User: The target is an ACT domain-containing protein from Desulfobacterales: MNSTFFRGAWPYAVLDPGEKLPLWAGPAVLLSVTRTQAETTVVCQEENVPAGITCNRSWRCLRVGGVLDFSQTGILSSLTAPLAEEGIPVYVLSTFSTDLILIKEKDLFLAMLALTRSGNRVFSENGQEWLP
The starting design is this nanobody: QVQLVESGGGLVQAGDSLRLSCAASGRTSSVYRMGWFRQAPGKERERVASIVVSNGVTDYADSVKGRFTISRDNAKRTLYLQMNTLKPEDTAVYYCAALDRDIDMYWGQGTQVTVSS

A model of the two together, with the target as the first chain:
């Protein structure tokens, strides 16, 4: 399973519930909008987020490789469990065909060790494989 | 491509200090974070310290906090690890690492540090 990082950084920005989706959120190679009664959360390219918006910055996005079948089990946990064992916080976004795992930039060295040690193959944004 | 060469390892006594160096060469302008890792025999490699190249923000493992200091000379493109109050449990091969903007990761070949009682 070949997992690959997206180029760039991906903040978690928070907006009031019911707020219109802002034009600054797109266009992007990744746009995620999650709305609850309590909030609207936007994940988009960090350079798109205006000054003054509450956000948690410096996340890098790892795309889980391959096309996931809804009947498959354990694929996401095979990536997130080694990270959790090392105390690395993650956020997860799921699409129809894959999962996206957000990892803080400061944790990427440790994440590399954890993921490769557990047998996962991870590739940089240039397509170079992480090797211990 | 980035090449990293560590130096400064050796055999010392508990309580001594030692300074490791890592010379970076090649396409270093894209490197945004550097760090030191170590691996003791029979153990997994562990993070020691890291530094953000542009602003100097550092991060340390709890086991070395207060004793080790990471720093970088931008002009010389050299990363340092000042290790004070060394303990036998600090014995390991120490590796320099660099992370670039495309999340390519580069490692040196390591330098041995041995701390005897």
């Amino acid at each position: 399973m070949n997992s690959t990082f997206f180029r760039g950084a991906w903040p978690y920005a928070v907006l009031d519930p019911g707020e219109k989706l802002p034009l600054w959120a797109g266009p992007a190679v990744l746009l995620s909008v999650t709305r609850t009664q309590a909030e609207t959360t936007v994940v988009c390219q960090e350079e798109n987020v205006p000054a003054g918006i509450t956000c948690n910055r410096s996340w890098r996005c790892l795309r889980v490789g391959g096309v996931l079948d809804f009947s498959q089990t354990g694929i996401l946990s095979s990536l997130t469990a080694p990270l959790a064992e090392e105390g690395i916080p993650v956020y997860v976004l799921s699409t129809f065909s894959t999962d996206l795992i957000l990892i803080k930039e400061k944790d990427l060295f440790l994440a590399m060790l954890a993921l490769t040690r557990s047998g996962n193959r991870v590739f940089s944004e240039n397509g170079q494989e992480w090797l211990p | 491509q980035v090449q990293l060469v560590e130096s400064g390892g050796g055999l010392v006594q508990a309580g001594d200090s030692l300074r490791l160096s890592c010379a970076a060469s090649g396409r270093t302008s894209s490197v945004y974070r550097m760090g030191w890792f170590r691996q003791a025999p029979g153990k997994e490699r562990e993070r020691v310290a890291s530094i953000v190249v542009s602003n100097g923000v550092t991060d340390y493992a709890d086991s070395v906090k207060g004793r080790f200091t990471i720093s970088r000379d931008n002009a010389k493109r050299t990363l340092y690890l000042q290790m004070n109050t060394l303990k036998p449990e600090d014995t390991a091969v120490y590796y320099c690492a660099a992370l670039d903007r495309d999340i390519d990761m580069y490692w040196g070949q390591g330098t041995q540090v041995t701390v005897s009682s």
How does it sit on the target?

Model: All structures and outcomes here are computed, not measured. With each chain numbered sequentially, the binder's CDR3 and framework residues F37 and W107 cover a hydrophobic helix face formed by the target's L108, F109, M112 and L113. CDR3 also reaches target loops around R7 and from S124 to W130. CDR1 meets the target's E105 and K106, and framework E44 pairs with its R117.

User: The first trial is R33W+D102R. The binder's R33 rests against the target's K106 and F109, while D102 forms a salt bridge with its R7 and a hydrogen bond with N126. Does the pair disrupt association?

Model: Yes, severely: the prediction finds no reliable binding mode. Placing arginine beside the target's R7 could turn attraction into repulsion, and tryptophan may crowd the helix, but the effects can't be separated.

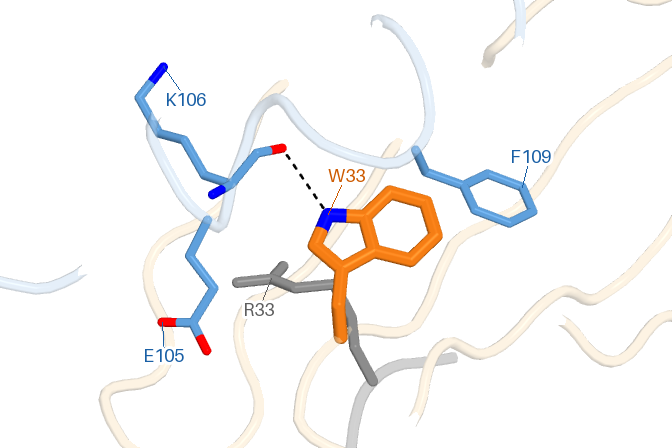
R33W beside the target's E105, K106 and F109, with the old side chain gray, the new one orange and target residues blue. Only one of the repeated predictions is pictured each time, with dashes for its possible hydrogen bonds; some don't hold up in repeat predictions, and the text doesn't count them.

User: In CDR3, A97 touches the target's F109. Does A97R improve binding, or is it a liability?

Model: It's a major predicted liability, leaving no dependable complex. A long, charged side chain probably cannot fit where a methyl group meets that aromatic ring.

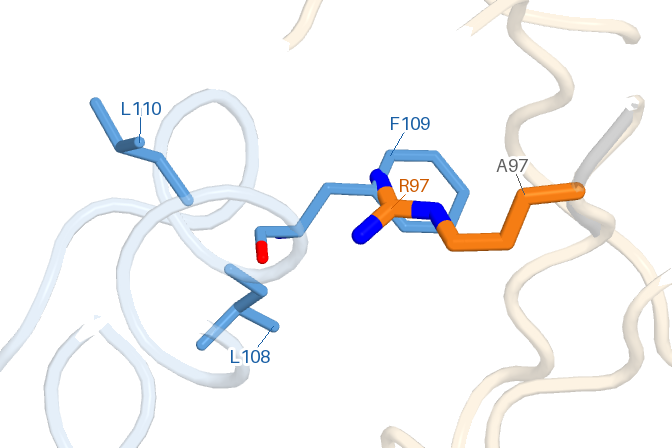
A97R laid onto the earlier design's pose, with the target's L108, F109 and L110.

User: R101's backbone hydrogen-bonds to the target's R60. I103 lies against its F5, R60, L108 and W130, with a backbone bond to W130. Would R101L+I103Y be a stronger or weaker candidate?

Model: Much weaker, it seems, as the model cannot place it with confidence. Tyrosine may be too large for the enclosed spot at 103, though leucine could also contribute.

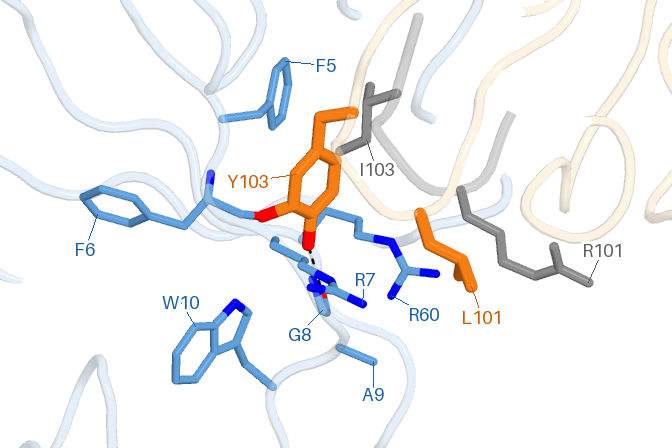
R101L+I103Y with the target's F5 to W10 and R60.

User: Does I103T, changing only that enclosed isoleucine, disrupt association?

Model: No, association is predicted to improve, and this becomes the current lead. Threonine keeps F5 and the W130 backbone bond, trades R60 and L108 for S124 and E125, and hydrogen-bonds to the E125 backbone. The binder's W107 also gains the target's P132. A smaller, polar side chain likely suits this boundary between hydrophobic residues and a loop.

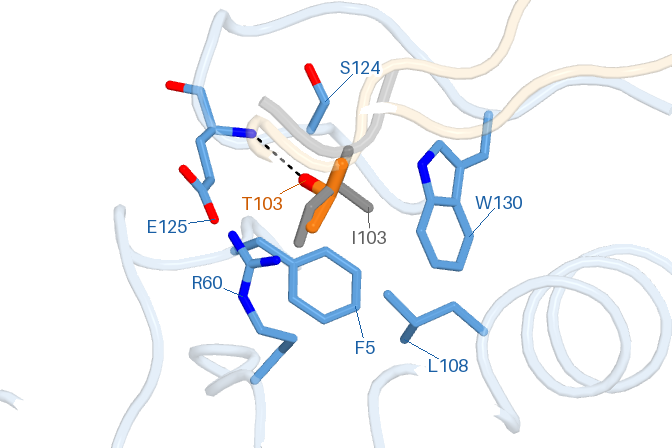
I103T among the target's F5, R60, L108, S124, E125 and W130.

User: The binder's M105 nestles against the target's F109, M112 and W130, and its backbone bonds to Q128. Is M105H an improvement or a liability?

Model: A serious liability in this lead, with no trustworthy pose predicted. Histidine is stiffer and more polar than methionine, and may be a poor replacement on that hydrophobic patch.

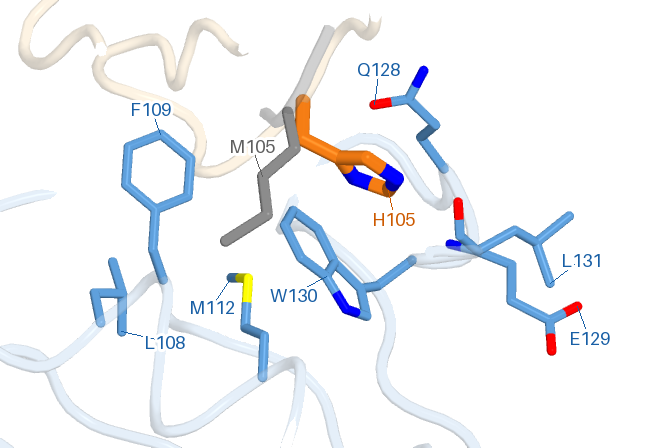
M105H with the target's L108, F109, M112 and Q128 to L131.

User: R101 contacts the target's R60 through its backbone. Would R101D be stronger or weaker?

Model: Stronger, the prediction suggests, so the lead now carries R101D+I103T. The same backbone bond remains, so direct contacts don't explain the gain. Swapping a positive charge for a negative one near R60 is a plausible reason.

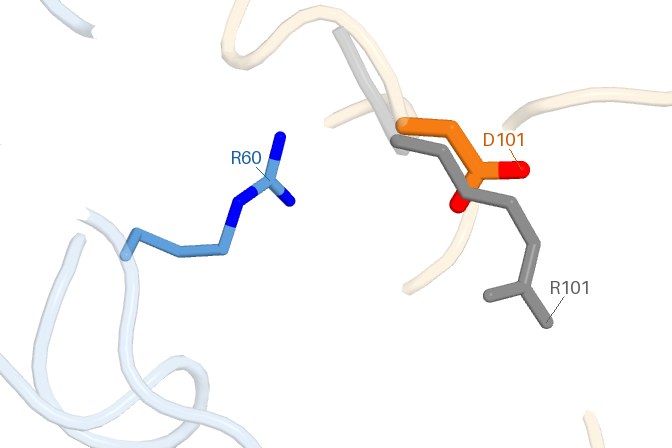
R101D beside the target's R60.

User: R33 leans on the target's K106 and F109, and S50 in CDR2 also touches F109. Does R33Y+S50F disrupt association?

Model: Yes, the predicted setback is large. Tyrosine contacts E105, K106 and F109 and bonds to the backbone of the first two. However, F50 leaves F109 and only grazes K106, and the binder's W107 loses the target's M112. Two added rings may shift the binder on the helix, though neither can be blamed individually.

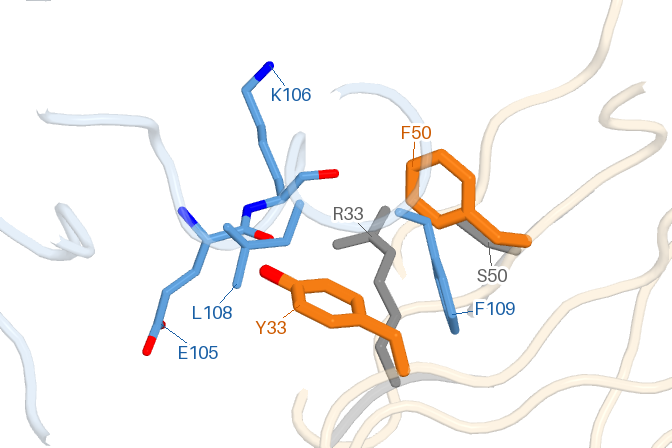
R33Y+S50F with the target's E105, K106, L108 and F109.

User: In CDR1, Y32 touches the target's E105, while L99 in CDR3 sits on its L108 and F109. Does Y32L+L99F help binding or hurt it?

Model: It is expected to hurt badly, and no convincing complex emerges. Phenylalanine may overfill the space against the helix, or position 32 may need its ring.

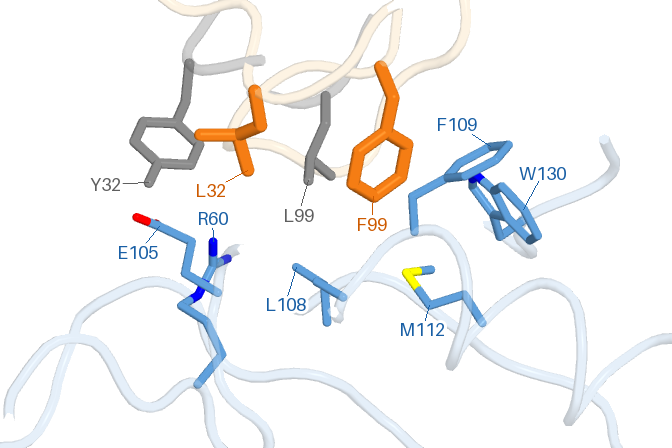
Y32L+L99F with the target's R60, E105, L108, F109, M112 and W130.

User: In the current lead, M105 touches the target's L108 as well as F109, M112 and W130, and still bonds to Q128. Would M105H be stronger or weaker here?

Model: Far weaker, it seems, again without a credible predicted pose. Adding R101D evidently doesn't make up for losing methionine's hydrophobic contacts.

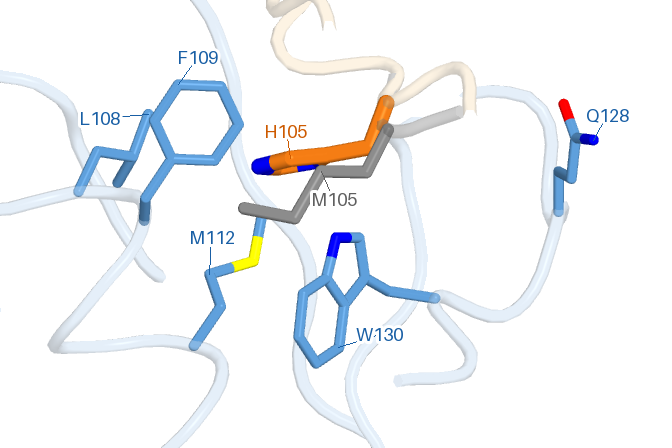
M105H beside the target's L108, F109, M112, Q128 and W130.

User: T103 touches the target's F5 and hydrogen-bonds with E125 and W130. Does T103Q disrupt association?

Model: Yes, predicted association weakens, so threonine stays. Glutamine contacts F5, R60 and S124 and keeps the W130 backbone bond, but loses the bond to E125. The binder's Y32 picks up the target's R60. A longer polar side chain probably fits this spot less neatly.

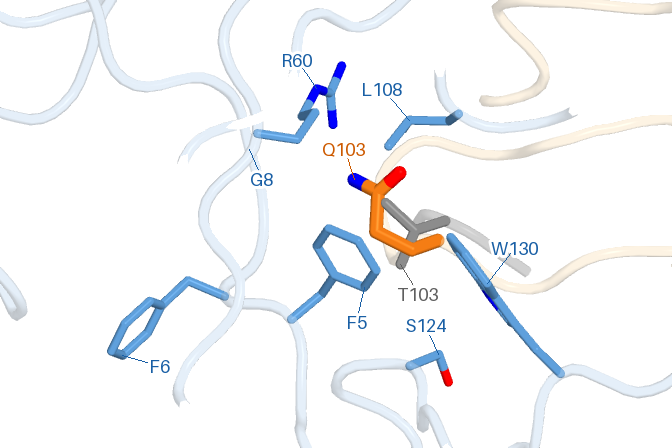
T103Q with the target's F5, F6, G8, R60, L108, S124 and W130.

User: R33 still lies against the target's K106 and F109, and M105 against its hydrophobic patch. Does R33Q+M105H improve binding, or is it a liability?

Model: It improves predicted binding, and both changes join the lead. Q33 keeps F109 and bonds to the backbone of the target's E105. H105 leaves the helix, lies against Q128 and W130, and adds a second hydrogen bond to Q128. The binder's V52 and V57 now reach K106 and its Y32 reaches R60, although T103 loses both hydrogen bonds.

Since M105H fares poorly alone, its effect appears to depend on R33Q. Removing a positive charge beside K106 may let the binder settle differently. Without a trial of R33Q alone, it's unclear whether histidine helps or is merely tolerated.

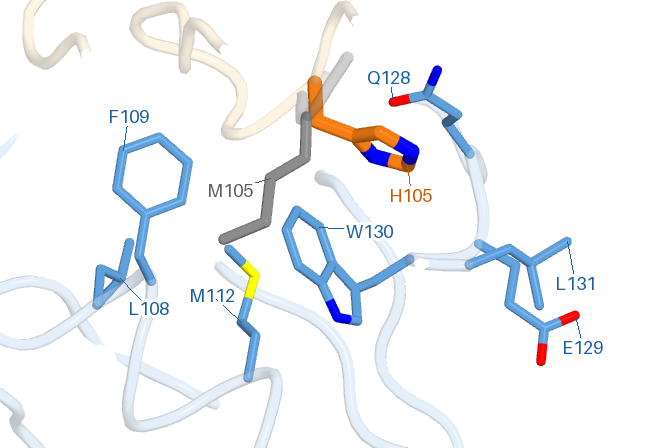
M105H with the target's L108, F109, M112 and Q128 to L131.

User: Y32 now touches the target's R60 and E105. Would Y32F be stronger or weaker?

Model: Stronger, according to the model, and it is carried forward. Phenylalanine keeps both contacts and adds the target's L108. Dropping the hydroxyl likely lets the ring settle closer to that leucine.

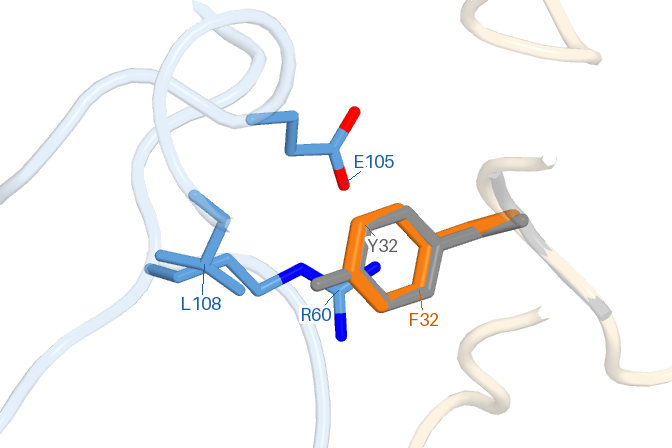
Y32F against the target's R60, E105 and L108.

User: D104 hydrogen-bonds to the target's S124 and N126 and rests against N126 and Q128. Does D104I disrupt association?

Model: Yes, sharply in the prediction. Isoleucine still touches N126 and Q128 but forms neither bond. The binder's D102 loses a backbone bond with E125, F37 loses W130, and S50 loses F109, while W107 gains a bond to the L131 backbone. Aspartate probably anchors CDR3 to this polar loop in a way hydrocarbon cannot.

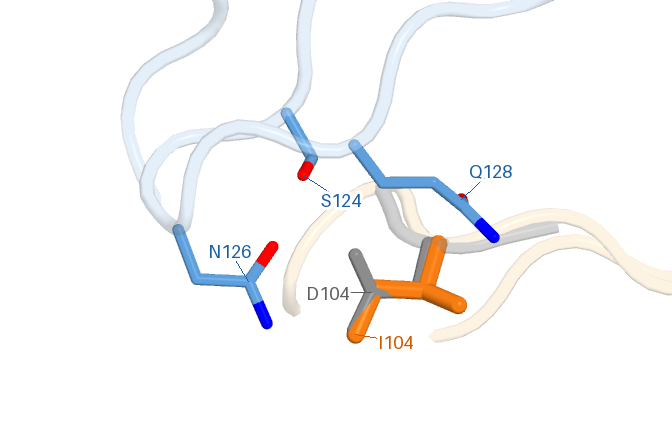
D104I beside the target's S124, N126 and Q128.

User: T103 now contacts the target's F5 and S124. Is T103D a benefit or a liability?

Model: A large predicted liability. Aspartate keeps F5 and forms a salt bridge with R60, but the binder's D101 loses the bridge it has with R60 in this lead. The new charge seems only to displace an existing partner, while sitting unfavorably beside a hydrophobic ring.

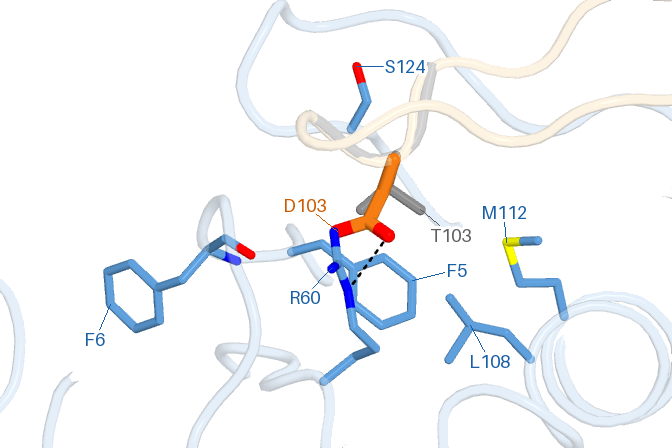
T103D with the target's F5, F6, R60, L108, M112 and S124.

User: F32 touches the target's R60, E105 and L108, while H105 bonds to its Q128 and lies against W130. Would F32W+H105K be stronger or weaker?

Model: Much weaker, the model suggests. Tryptophan touches the same residues. Lysine keeps the backbone bond to Q128 and adds one to the L131 backbone, but gives up histidine's other contacts. The binder's F37 loses W130, S50 loses F109, and D101 loses its backbone bond to R60. Either the larger ring or the lysine could be unsettling the fit.

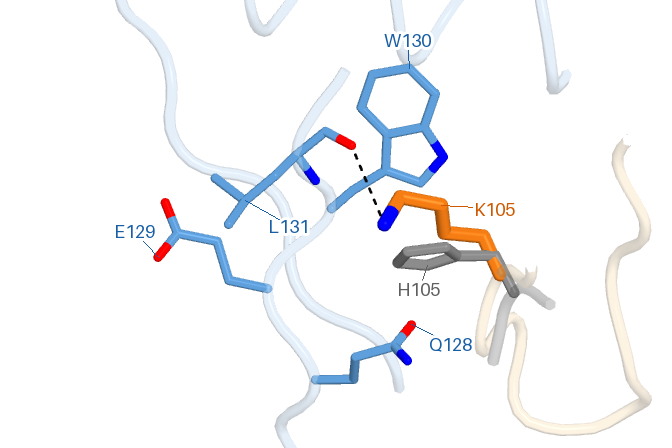
H105K with the target's Q128, E129, W130 and L131.

User: Which design comes out best overall?

Model: Y32F+R33Q+R101D+I103T+M105H, which is predicted to bind far better than the start and has a confidently modelled interface.
Its sequence is: QVQLVESGGGLVQAGDSLRLSCAASGRTSSVFQMGWFRQAPGKERERVASIVVSNGVTDYADSVKGRFTISRDNAKRTLYLQMNTLKPEDTAVYYCAALDDDTDHYWGQGTQVTVSS

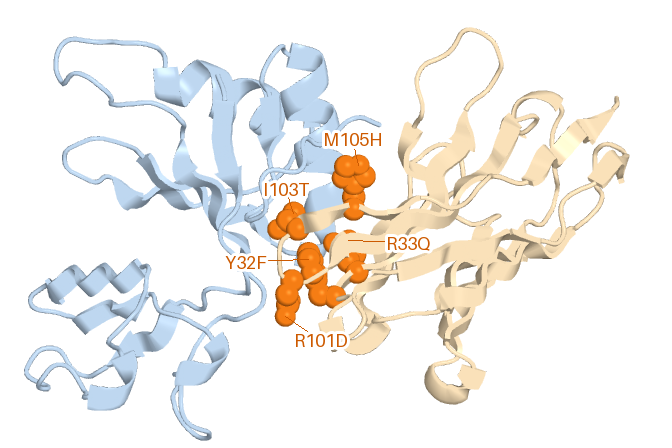
The whole final complex, with the target pale blue, the binder pale orange and side chains that differ from the start as orange spheres.

User: What does this target want from a binder?

Model: The predictions favor close coverage of the target's helix around F109, using the binder's F37, L99 and small side chains at 50 and 97. Nearby, they favor phenylalanine at 32, reaching L108, and neutral glutamine at 33. Histidine at 105, against the target's Q128 and W130, fares well only alongside that glutamine.

Around this core, they favor acidic binder residues with distinct partners: D101 with R60, D102 with R7, E44 with R117, and D104 hydrogen-bonding to S124 and N126. Position 103 does best with small, uncharged threonine.

They argue against arginine at 97, glutamine or aspartate at 103, and a hydrophobic replacement for D104. Larger aromatics at 32, 33, 50, 99 and 103, arginine at 102 and lysine at 105 also look unfavorable, though that evidence comes only from paired changes.